# Refining a minibinder against a WG repeat-containing protein

The starting design is a 91-residue, three-helix minibinder that lies across an aromatic surface of its target, the WG repeat-containing protein of Kaistella daneshvariae.

Target sequence: MRLMDLNQNSLIPFQYEAITGFNGQYITARLNGKYGAINYQQETVIDFSWAHLEIVEENFAAGKTVDVFFDKNKLAETDVYYSEYYKHFTEEFQKIVFGVIDINQKVIYPFVSDSVIREFNPATGRAKISLNYWEHEETDVDDLCFVADSEGKKIPFVATVEGEETIHSFHKKCHELIWGEGTWPY

Starting design: MKKMTAKQIFYKAQLDYIIERFEKAHKYVKKGKFSEKLMAELKELRAAIKELKKEVGNDDKELQILLDILEEMVDFLYIRVKYSTGGKDGR

Structure prediction before any mutation:
């Protein structure tokens, strides 16, 4: 993707495999299968070493791969019917975890989320996190999210999506939990 | 030696098929070969696991634990395919 249409004084070479975001100062992109960030002078400002990177306000929603180790000892040691399947839960398994970094790559939201971070307010330490992808893609309701605190714990609230009339209330509550009461623009 | 019930034979046959598909999908993920076809397979795999969990119900608690782990692994593979390379065909 070229940025000439998005910034009339800039032309990003097509050497980048994808563009995932921009905010007027920075552009997040993929190069050689990894994500990083450049400025509008095409200087690299975050090295292309991330499993995922996109703009979240003034900062970056970042993803990295981590090893997963399943504790096979919690499966029954004497389970004669299923023990042969334990080999498929090897120590070679990896997942992606999400957090938020600033331009200096300082971690400002911990890498504890199993899902993409859509919004983050450093002042509250609160993040808007996508609901489970399967639920999101399997429902007719787009943009379902939850709010998590600075440690990654879900903040419960009353509004639930059970029909069209409650979707507005849900989004308003999510926004105000992150940005403050009275900040919802609709 | 304990004999397997007809139910257990049926459950293991479905589990064997799910595991075969999971191993194949995992191999593609380890190679970094991400595609829309792989994402579709992971969706179908998760659906198959959910259907088997419903069918098993309370008949076999250890199988439910195994299926919970397998579902979680499929979810992690899907997230890697979807986001680590930009989703569609490595975007």
């Amino acid at each position: 993707m070229r940025l000439m249409d998005l910034n009339q004084n800039s032309l990003i070479p097509f050497q980048y495999e994808a563009i995932t975001g921009f905010n007027g100062q920075y552009i997040t992109a993929r190069l050689n299968g990894k994500y990083g960030a450049i400025n509008y002078q095409q200087e690299t400002v975050i090295d292309f070493s991330w499993a995922h990177l996109e703009i979240v306000e003034e900062n970056f929603a970042a993803g990295k791969t981590v090893d997963v180790f399943f504790d096979k000892n919690k499966l029954a040691e004497t389970d004669v019917y299923y023990s042969e399947y334990y080999k498929h839960f090897t120590e070679e398994f990896q997942k992606i975890v999400f957090g938020v970094i600033d331009i200096n790559q300082k971690v400002i939201y911990p890498f504890v989320s199993d899902s993409v971070i859509r919004e983050f307010n450093p002042a509250t330490g609160r993040a808007k996190i996508s609901l489970n992808y399967w639920e999101h893609e399997e429902t007719d309701v787009d943009d379902l999210c939850f709010v998590a605190d600075s440690e990654g714990k879900k903040i419960p609230f009353v509004a639930t999506v059970e029909g069209e009339e409650t979707i507005h209330s849900f989004h308003k509550k999510c926004h105000e939990l992150i940005w403050g009461e009275g900040t919802w623009p609709y | 030696m304990k004999k397997m019930t007809a139910k257990q034979i049926f459950y293991k046959a479905q589990l064997d098929y799910i595991i075969e598909r999971f191993e194949k999908a995992h191999k593609y993920v380890k190679k970094g070969k991400f595609s829309e076809k792989l994402m579709a397979e992971l969706k179908e795999l998760r659906a198959a696991i959910k259907e088997l969990k419903k069918e098993v119900g309370n008949d076999d608690k250890e199988l439910q634990i195994l299926l919970d782990i397998l579902e979680e692994m499929v979810d992690f593979l899907y997230i890697r395919v979807k986001y680590s390379t930009g989703g569609k065909d490595g975007r």

Binder helices 1 and 3 cover target Tyr82, Tyr85, Phe89 and Phe93. Helix 3 continues to the strands bearing target His52 and Phe98, while helix 2 reaches target Trp134. All structures and binding effects here are computed, not measured. Each step alters binder residues in the incumbent, the best design so far.

## Step 1: Ile19 to Leu, Ile69 to Met

Problem. What follows from these hydrophobic exchanges in helices 1 and 3?

Solution. They are predicted to be tolerated, without displacing the incumbent. Leu19 still meets target Tyr85 and His88, and Met69 keeps target Phe70, Leu75 and Phe89. Similar greasy side chains apparently do similar work.

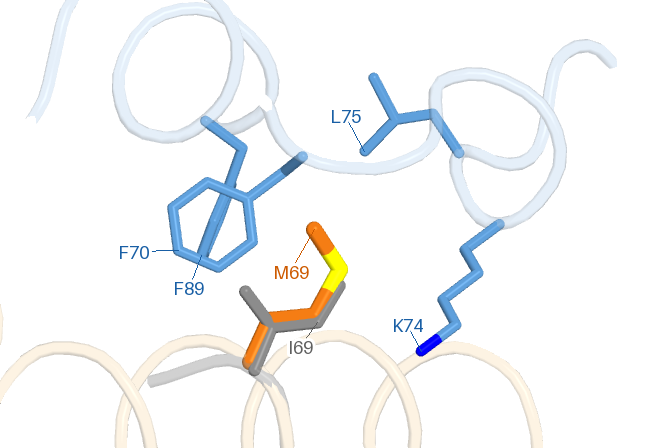
Ile69 to Met beside target Phe70, Leu75 and Phe89, with the old side chain gray, the new orange and target residues blue. In every panel, a dashed line is a polar contact in that particular model; only those that persist from model to model count as bonds in the text.

## Step 2: Leu15 to Tyr, Leu70 to Phe

Problem. How do rings fare in place of these leucines in helices 1 and 3?

Solution. They are expected to reduce affinity, so the incumbent stays. Position 15 retains target Tyr82 and Tyr85, and position 70 target Phe89, but binder Lys12 loses its salt bridge to target Glu84. The added bulk may disturb neighboring contacts.

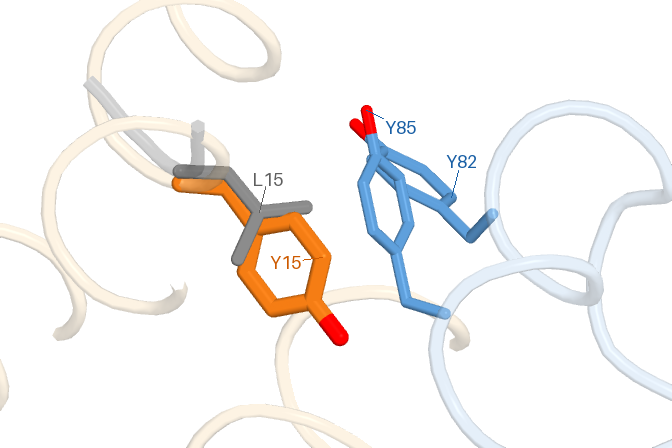
Leu15 to Tyr beside target Tyr82 and Tyr85.

## Step 3: Leu66 to Phe, Tyr83 to Glu

Problem. What do a new ring and an acid do in helix 3?

Solution. The pair is predicted to impair binding and is dropped. Phe66 trades target Tyr82 for Leu75. Glu83 hydrogen-bonds to target His52 but leaves target Phe98 and Val116, so lost nonpolar contact may contribute.

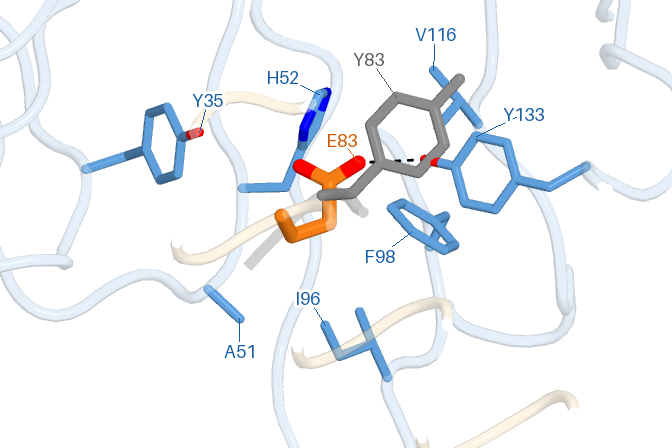
Tyr83 to Glu among target Tyr35, His52, Ile96 and Phe98.

## Step 4: Met73 to Ala, Tyr83 to Lys

Problem. What if helix 3 takes a small residue and a positive charge?

Solution. This is predicted to be severely damaging, and the incumbent stands. No reliable pose emerges. Met73 originally touches target Phe70, Phe89 and Phe93, which alanine probably cannot span, and lysine may sit poorly near target Phe98. Either could be responsible.

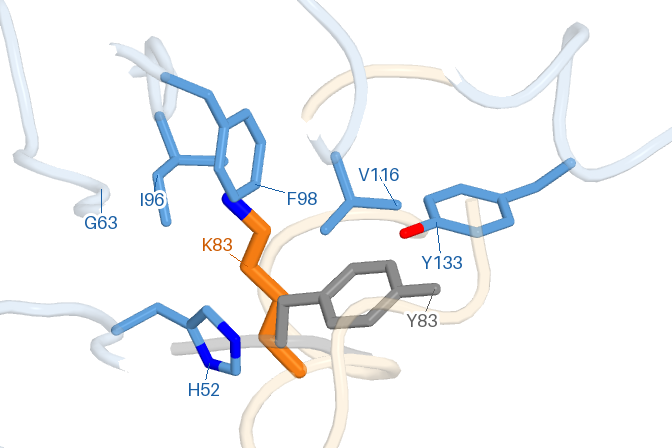
Tyr83 to Lys, overlaid on the earlier pose, near target His52, Phe98 and Val116.

## Step 5: Ile79 to Thr, Ser84 to Ala, Gly86 to Ile

Problem. How does reworking the end of helix 3 and the following loop affect binding?

Solution. It is expected to enhance affinity, and all three substitutions enter the incumbent. Thr79 keeps target Phe98 and exchanges target Tyr133 for Ile96. Position 84 stays peripheral, while the backbone hydrogen bond at 86 moves from target Tyr35 to Arg30. This end may seat better, though no single substitution can be credited.

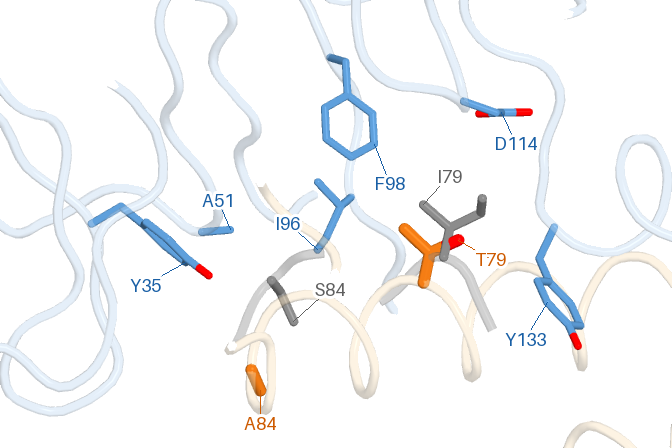
Ile79 to Thr and Ser84 to Ala near target Tyr35, Ile96, Phe98 and Tyr133.

## Step 6: Phe76 to Leu, Arg80 to Asn

Problem. What comes of shrinking these large helix 3 residues?

Solution. Affinity is expected to fall sharply, so neither substitution is kept. In the incumbent, Phe76 rests against target Phe93 and Lys95, and Arg80 against target Gln94 and Ile96. The variant cannot be placed with confidence; shorter side chains may fail to reach this surface.

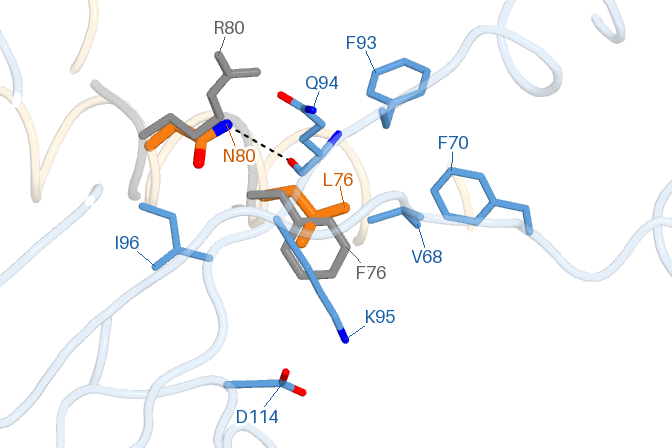
Phe76 to Leu and Arg80 to Asn near target Phe93, Gln94, Lys95 and Ile96.

## Step 7: Glu62 to Asp, Glu72 to Asp, Met73 to Leu

Problem. How does helix 3 respond to shorter acids and a branched hydrophobe?

Solution. Predicted binding barely changes, and the incumbent remains. Asp62 still lies near the like charge of target Asp79, whereas Asp72 withdraws from target Asp114. Leu73 retains methionine's partners, target Phe70, Phe89 and Phe93, suggesting that sulfur is dispensable.

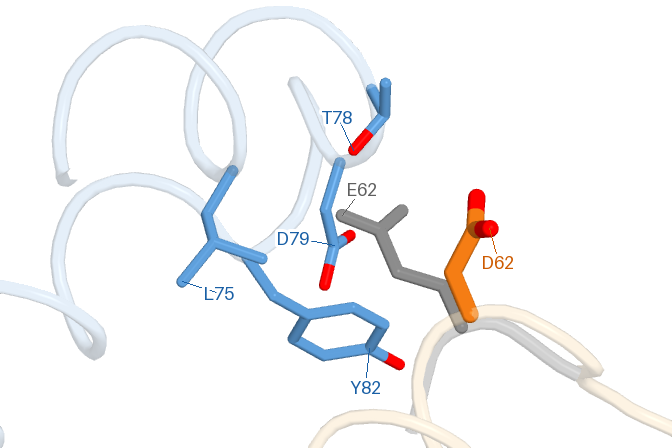
Glu62 to Asp beside target Asp79 and Tyr82.

## Step 8: Ile69 to Leu, Tyr83 to Val

Problem. What is the effect of these aliphatic replacements in helix 3?

Solution. They are predicted to improve binding, and both are carried forward. Leu69 adds target Tyr86 to its contacts, as does binder Leu66. Val83 preserves tyrosine's contacts with target His52 and Phe98 and its backbone bond to target Tyr35. A ring therefore seems unnecessary at 83, and the extra packing may explain the gain.

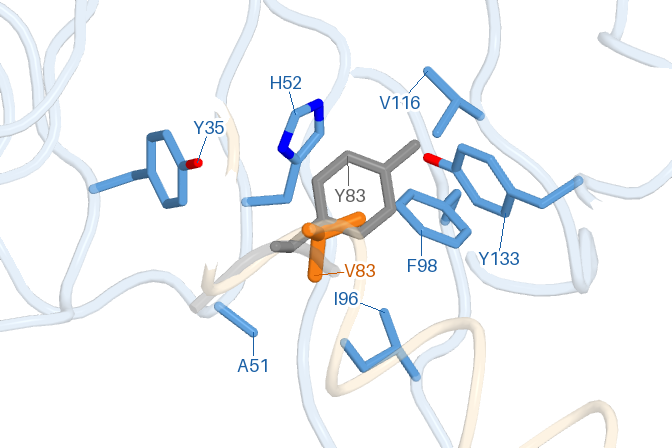
Tyr83 to Val among target Tyr35, His52 and Phe98.

## Step 9: Lys3 to Ala, Lys43 to Ile

Problem. What happens when the opening loop and helix 2 each lose a charge?

Solution. The substitutions are predicted to be neutral and are not adopted. Lys3 only grazes target Tyr81, so alanine has little to lose. Position 43 swaps target Trp134 for Tyr133, plausibly an even trade.

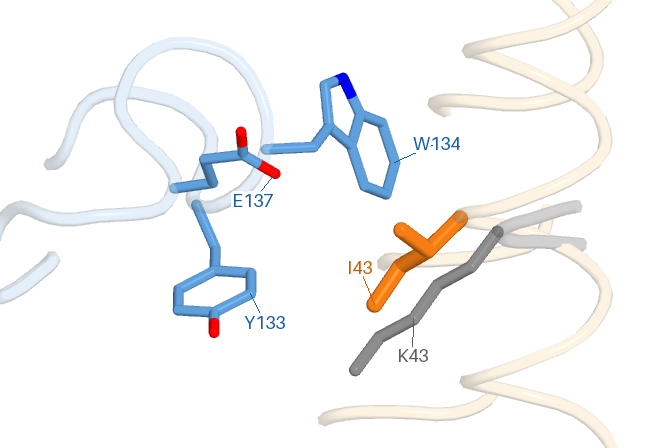
Lys43 to Ile near target Tyr133, Trp134 and Glu137.

## Step 10: Phe22 to Met, Thr85 to Val

Problem. What follows from removing a helix 1 ring and a helix 3 hydroxyl?

Solution. This is predicted to impair binding greatly, leaving the incumbent in place. Met22 holds target Phe89 but loses target Phe93. Val85 gives up threonine's slight contact with target Arg30, and binder Ile86 loses its backbone bond to that arginine. Either site could account for the decline.

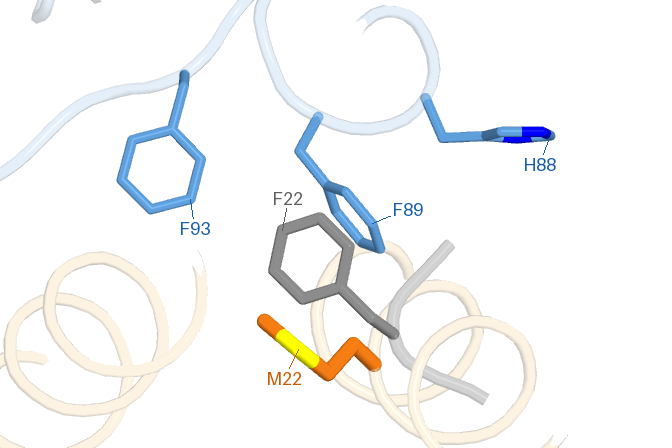
Phe22 to Met beside target His88, Phe89 and Phe93.

## Step 11: Glu62 to Asp, Leu70 to His

Problem. How does a shorter acid combine with a polar ring in helix 3?

Solution. The combination is predicted to be highly damaging and is discarded. The pose shifts: His70 hydrogen-bonds to target Tyr86 instead of touching target Phe89, and Asp62 retains only target Thr78. Since Asp62 appears tolerated in step 7, polarity at 70 is the likelier cause.

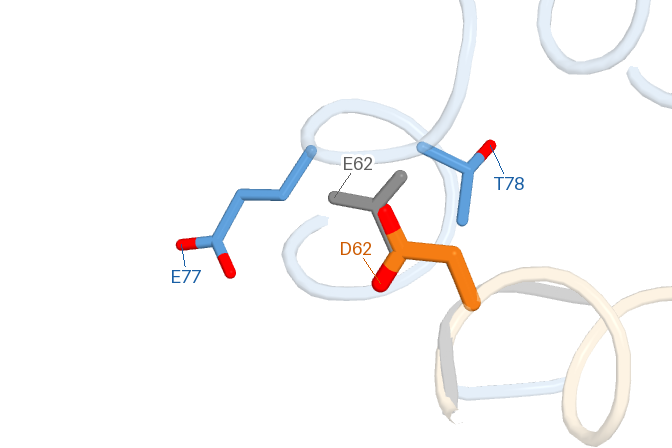
Glu62 to Asp near target Glu77 and Thr78, with the old binder overlaid on the new pose.

## Step 12: Met73 to Val, Asp75 to Ser

Problem. What do smaller residues do midway along helix 3?

Solution. They are predicted to be tolerated, and the incumbent is unchanged. Val73 still reaches target Phe70, Phe89 and Phe93. Ser75 loses aspartate's hydrogen bond to target Trp134, which either matters little or is offset by gains such as binder Lys12 pairing with target Glu84.

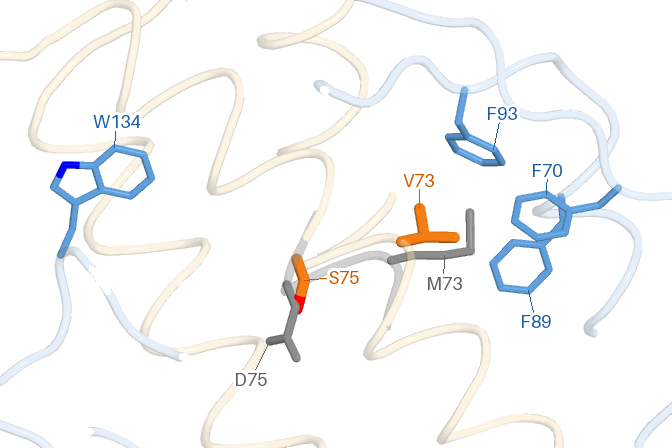
Met73 to Val and Asp75 to Ser with target Phe70, Phe89, Phe93 and Trp134.

## Step 13: Leu15 to Met, Glu23 to His

Problem. How does helix 1 fare with a flexible hydrophobe and an imidazole?

Solution. Expected affinity is about the same, so the incumbent holds. His23 reproduces glutamate's hydrogen bond to target His88, suggesting that no negative charge is required. Met15 leaves target Tyr82 but keeps target Tyr85.

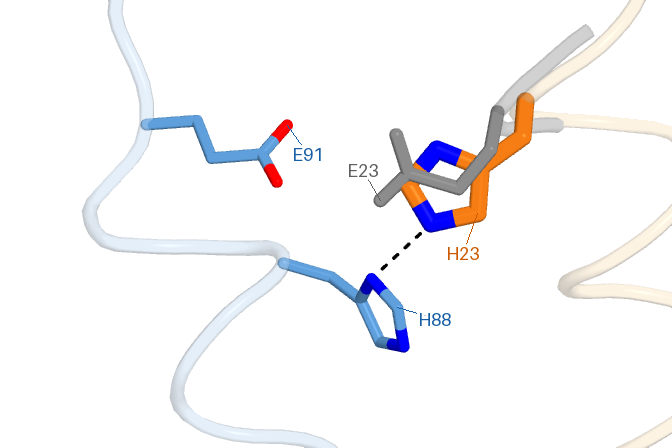
Glu23 to His beside target His88 and Glu91.

## Step 14: Phe76 to Ile, Ala84 to Ile

Problem. What does isoleucine do at both these helix 3 positions?

Solution. The pair is expected to reduce affinity steeply and is rejected. Ile76 keeps target Phe93 and Lys95 but loses target Asp114. Ile84 remains marginal, yet binder Ile86 loses its backbone bond to target Arg30. Together with step 6, this suggests a preference for phenylalanine at 76, though neither step isolates it.

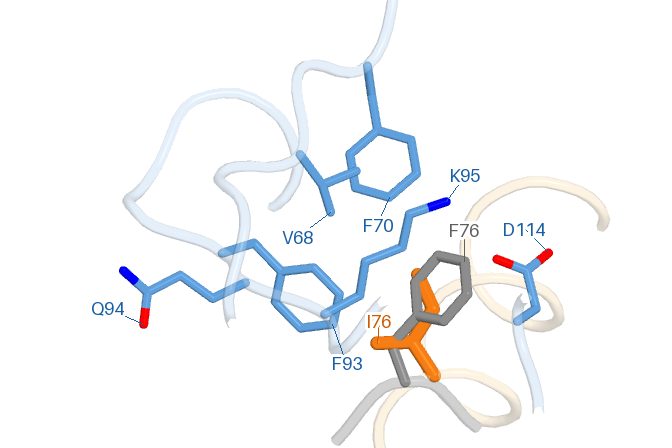
Phe76 to Ile among target Phe93, Lys95 and Asp114.

## Step 15: Ile19 to Ala, Val74 to Ala

Problem. What results from trimming side chains in helices 1 and 3?

Solution. The trimming is predicted to be advantageous, giving a new incumbent. Ala19 keeps target Tyr85 and exchanges target His88 for Phe89, while binder Lys12 gains a salt bridge to target Asp79. Position 74 loses only a glancing contact with target Trp134. A smaller residue at 19 may let helix 1 settle more favorably.

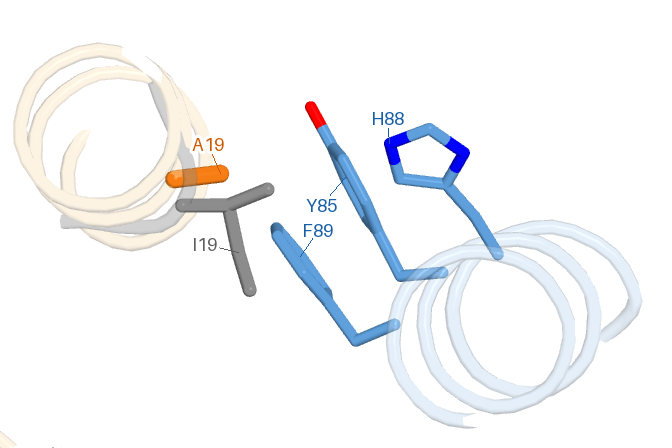
Ile19 to Ala beside target Tyr85, His88 and Phe89.

## Step 16: Lys2 to Arg, Ala19 to Ile

Problem. What if isoleucine returns to helix 1, with arginine in the opening loop?

Solution. This is predicted to impair binding, and the incumbent stays. Neither residue at position 2 steadily touches the target. Ile19 switches from target Phe89 back to His88, and binder Lys12 loses its bridge to target Asp79, implicating bulk at 19.

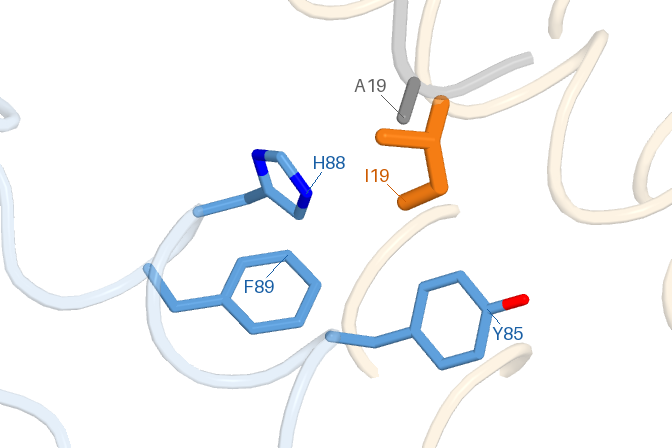
Ala19 to Ile beside target Tyr85, His88 and Phe89.

## Step 17: Ala19 to Ile, Lys43 to Glu

Problem. How does that isoleucine fare alongside a charge reversal in helix 2?

Solution. Affinity is expected to drop, so neither substitution is kept. The pose shifts, Ile19 again trades target Phe89 for His88, and binder Lys12 parts from target Asp79. Glu43 also forfeits lysine's salt bridge to target Glu137, so both substitutions may contribute.

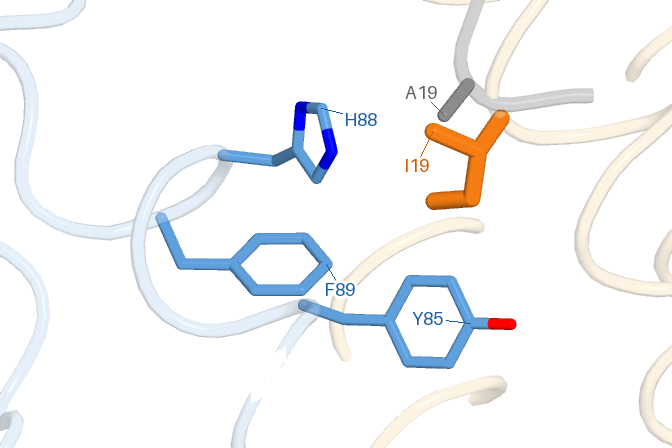
Ala19 to Ile with target Tyr85, His88 and Phe89.

## The final design and what the target favors

The step 15 design is best overall, with a confidently modelled interface and far better predicted binding than the start. It carries Ile19 to Ala, Ile69 to Leu, Val74 to Ala, Ile79 to Thr, Tyr83 to Val, Ser84 to Ala and Gly86 to Ile.

Final design: MKKMTAKQIFYKAQLDYIAERFEKAHKYVKKGKFSEKLMAELKELRAAIKELKKEVGNDDKELQILLDLLEEMADFLYTRVKVATIGKDGR

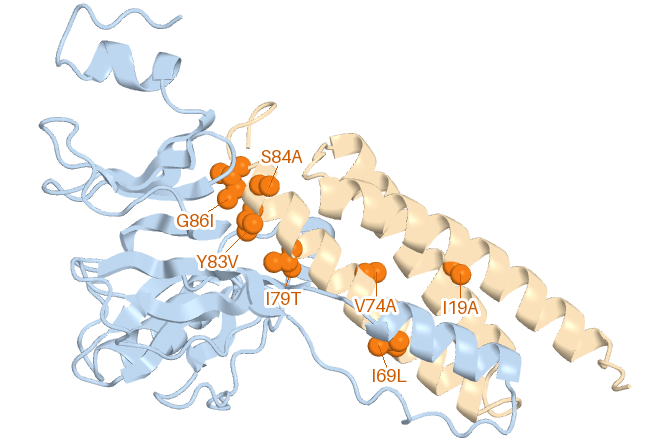
The final complex, with the target pale blue, the binder pale orange and side chains that differ from the start as orange spheres.

The predictions favor a nonpolar binder face over the target's aromatic patch: leucines at 15, 66, 69 and 70, methionine, leucine or valine at 73, and a small residue at 19. They also favor phenylalanine at 22 and 76, arginine at 80, valine at 83, and backbone hydrogen bonds to target Tyr35 and Arg30. Around this core, binder Lys12 and Lys43 pair with target acids, and position 23 suits a hydrogen-bonding partner for target His88.

The predictions disfavor added rings at binder positions 15, 66 and 70, polarity at 70, charge at 83, and shrinking 22, 76 or 80, or cutting 73 down to alanine. Because every step combines substitutions, these preferences remain inferences.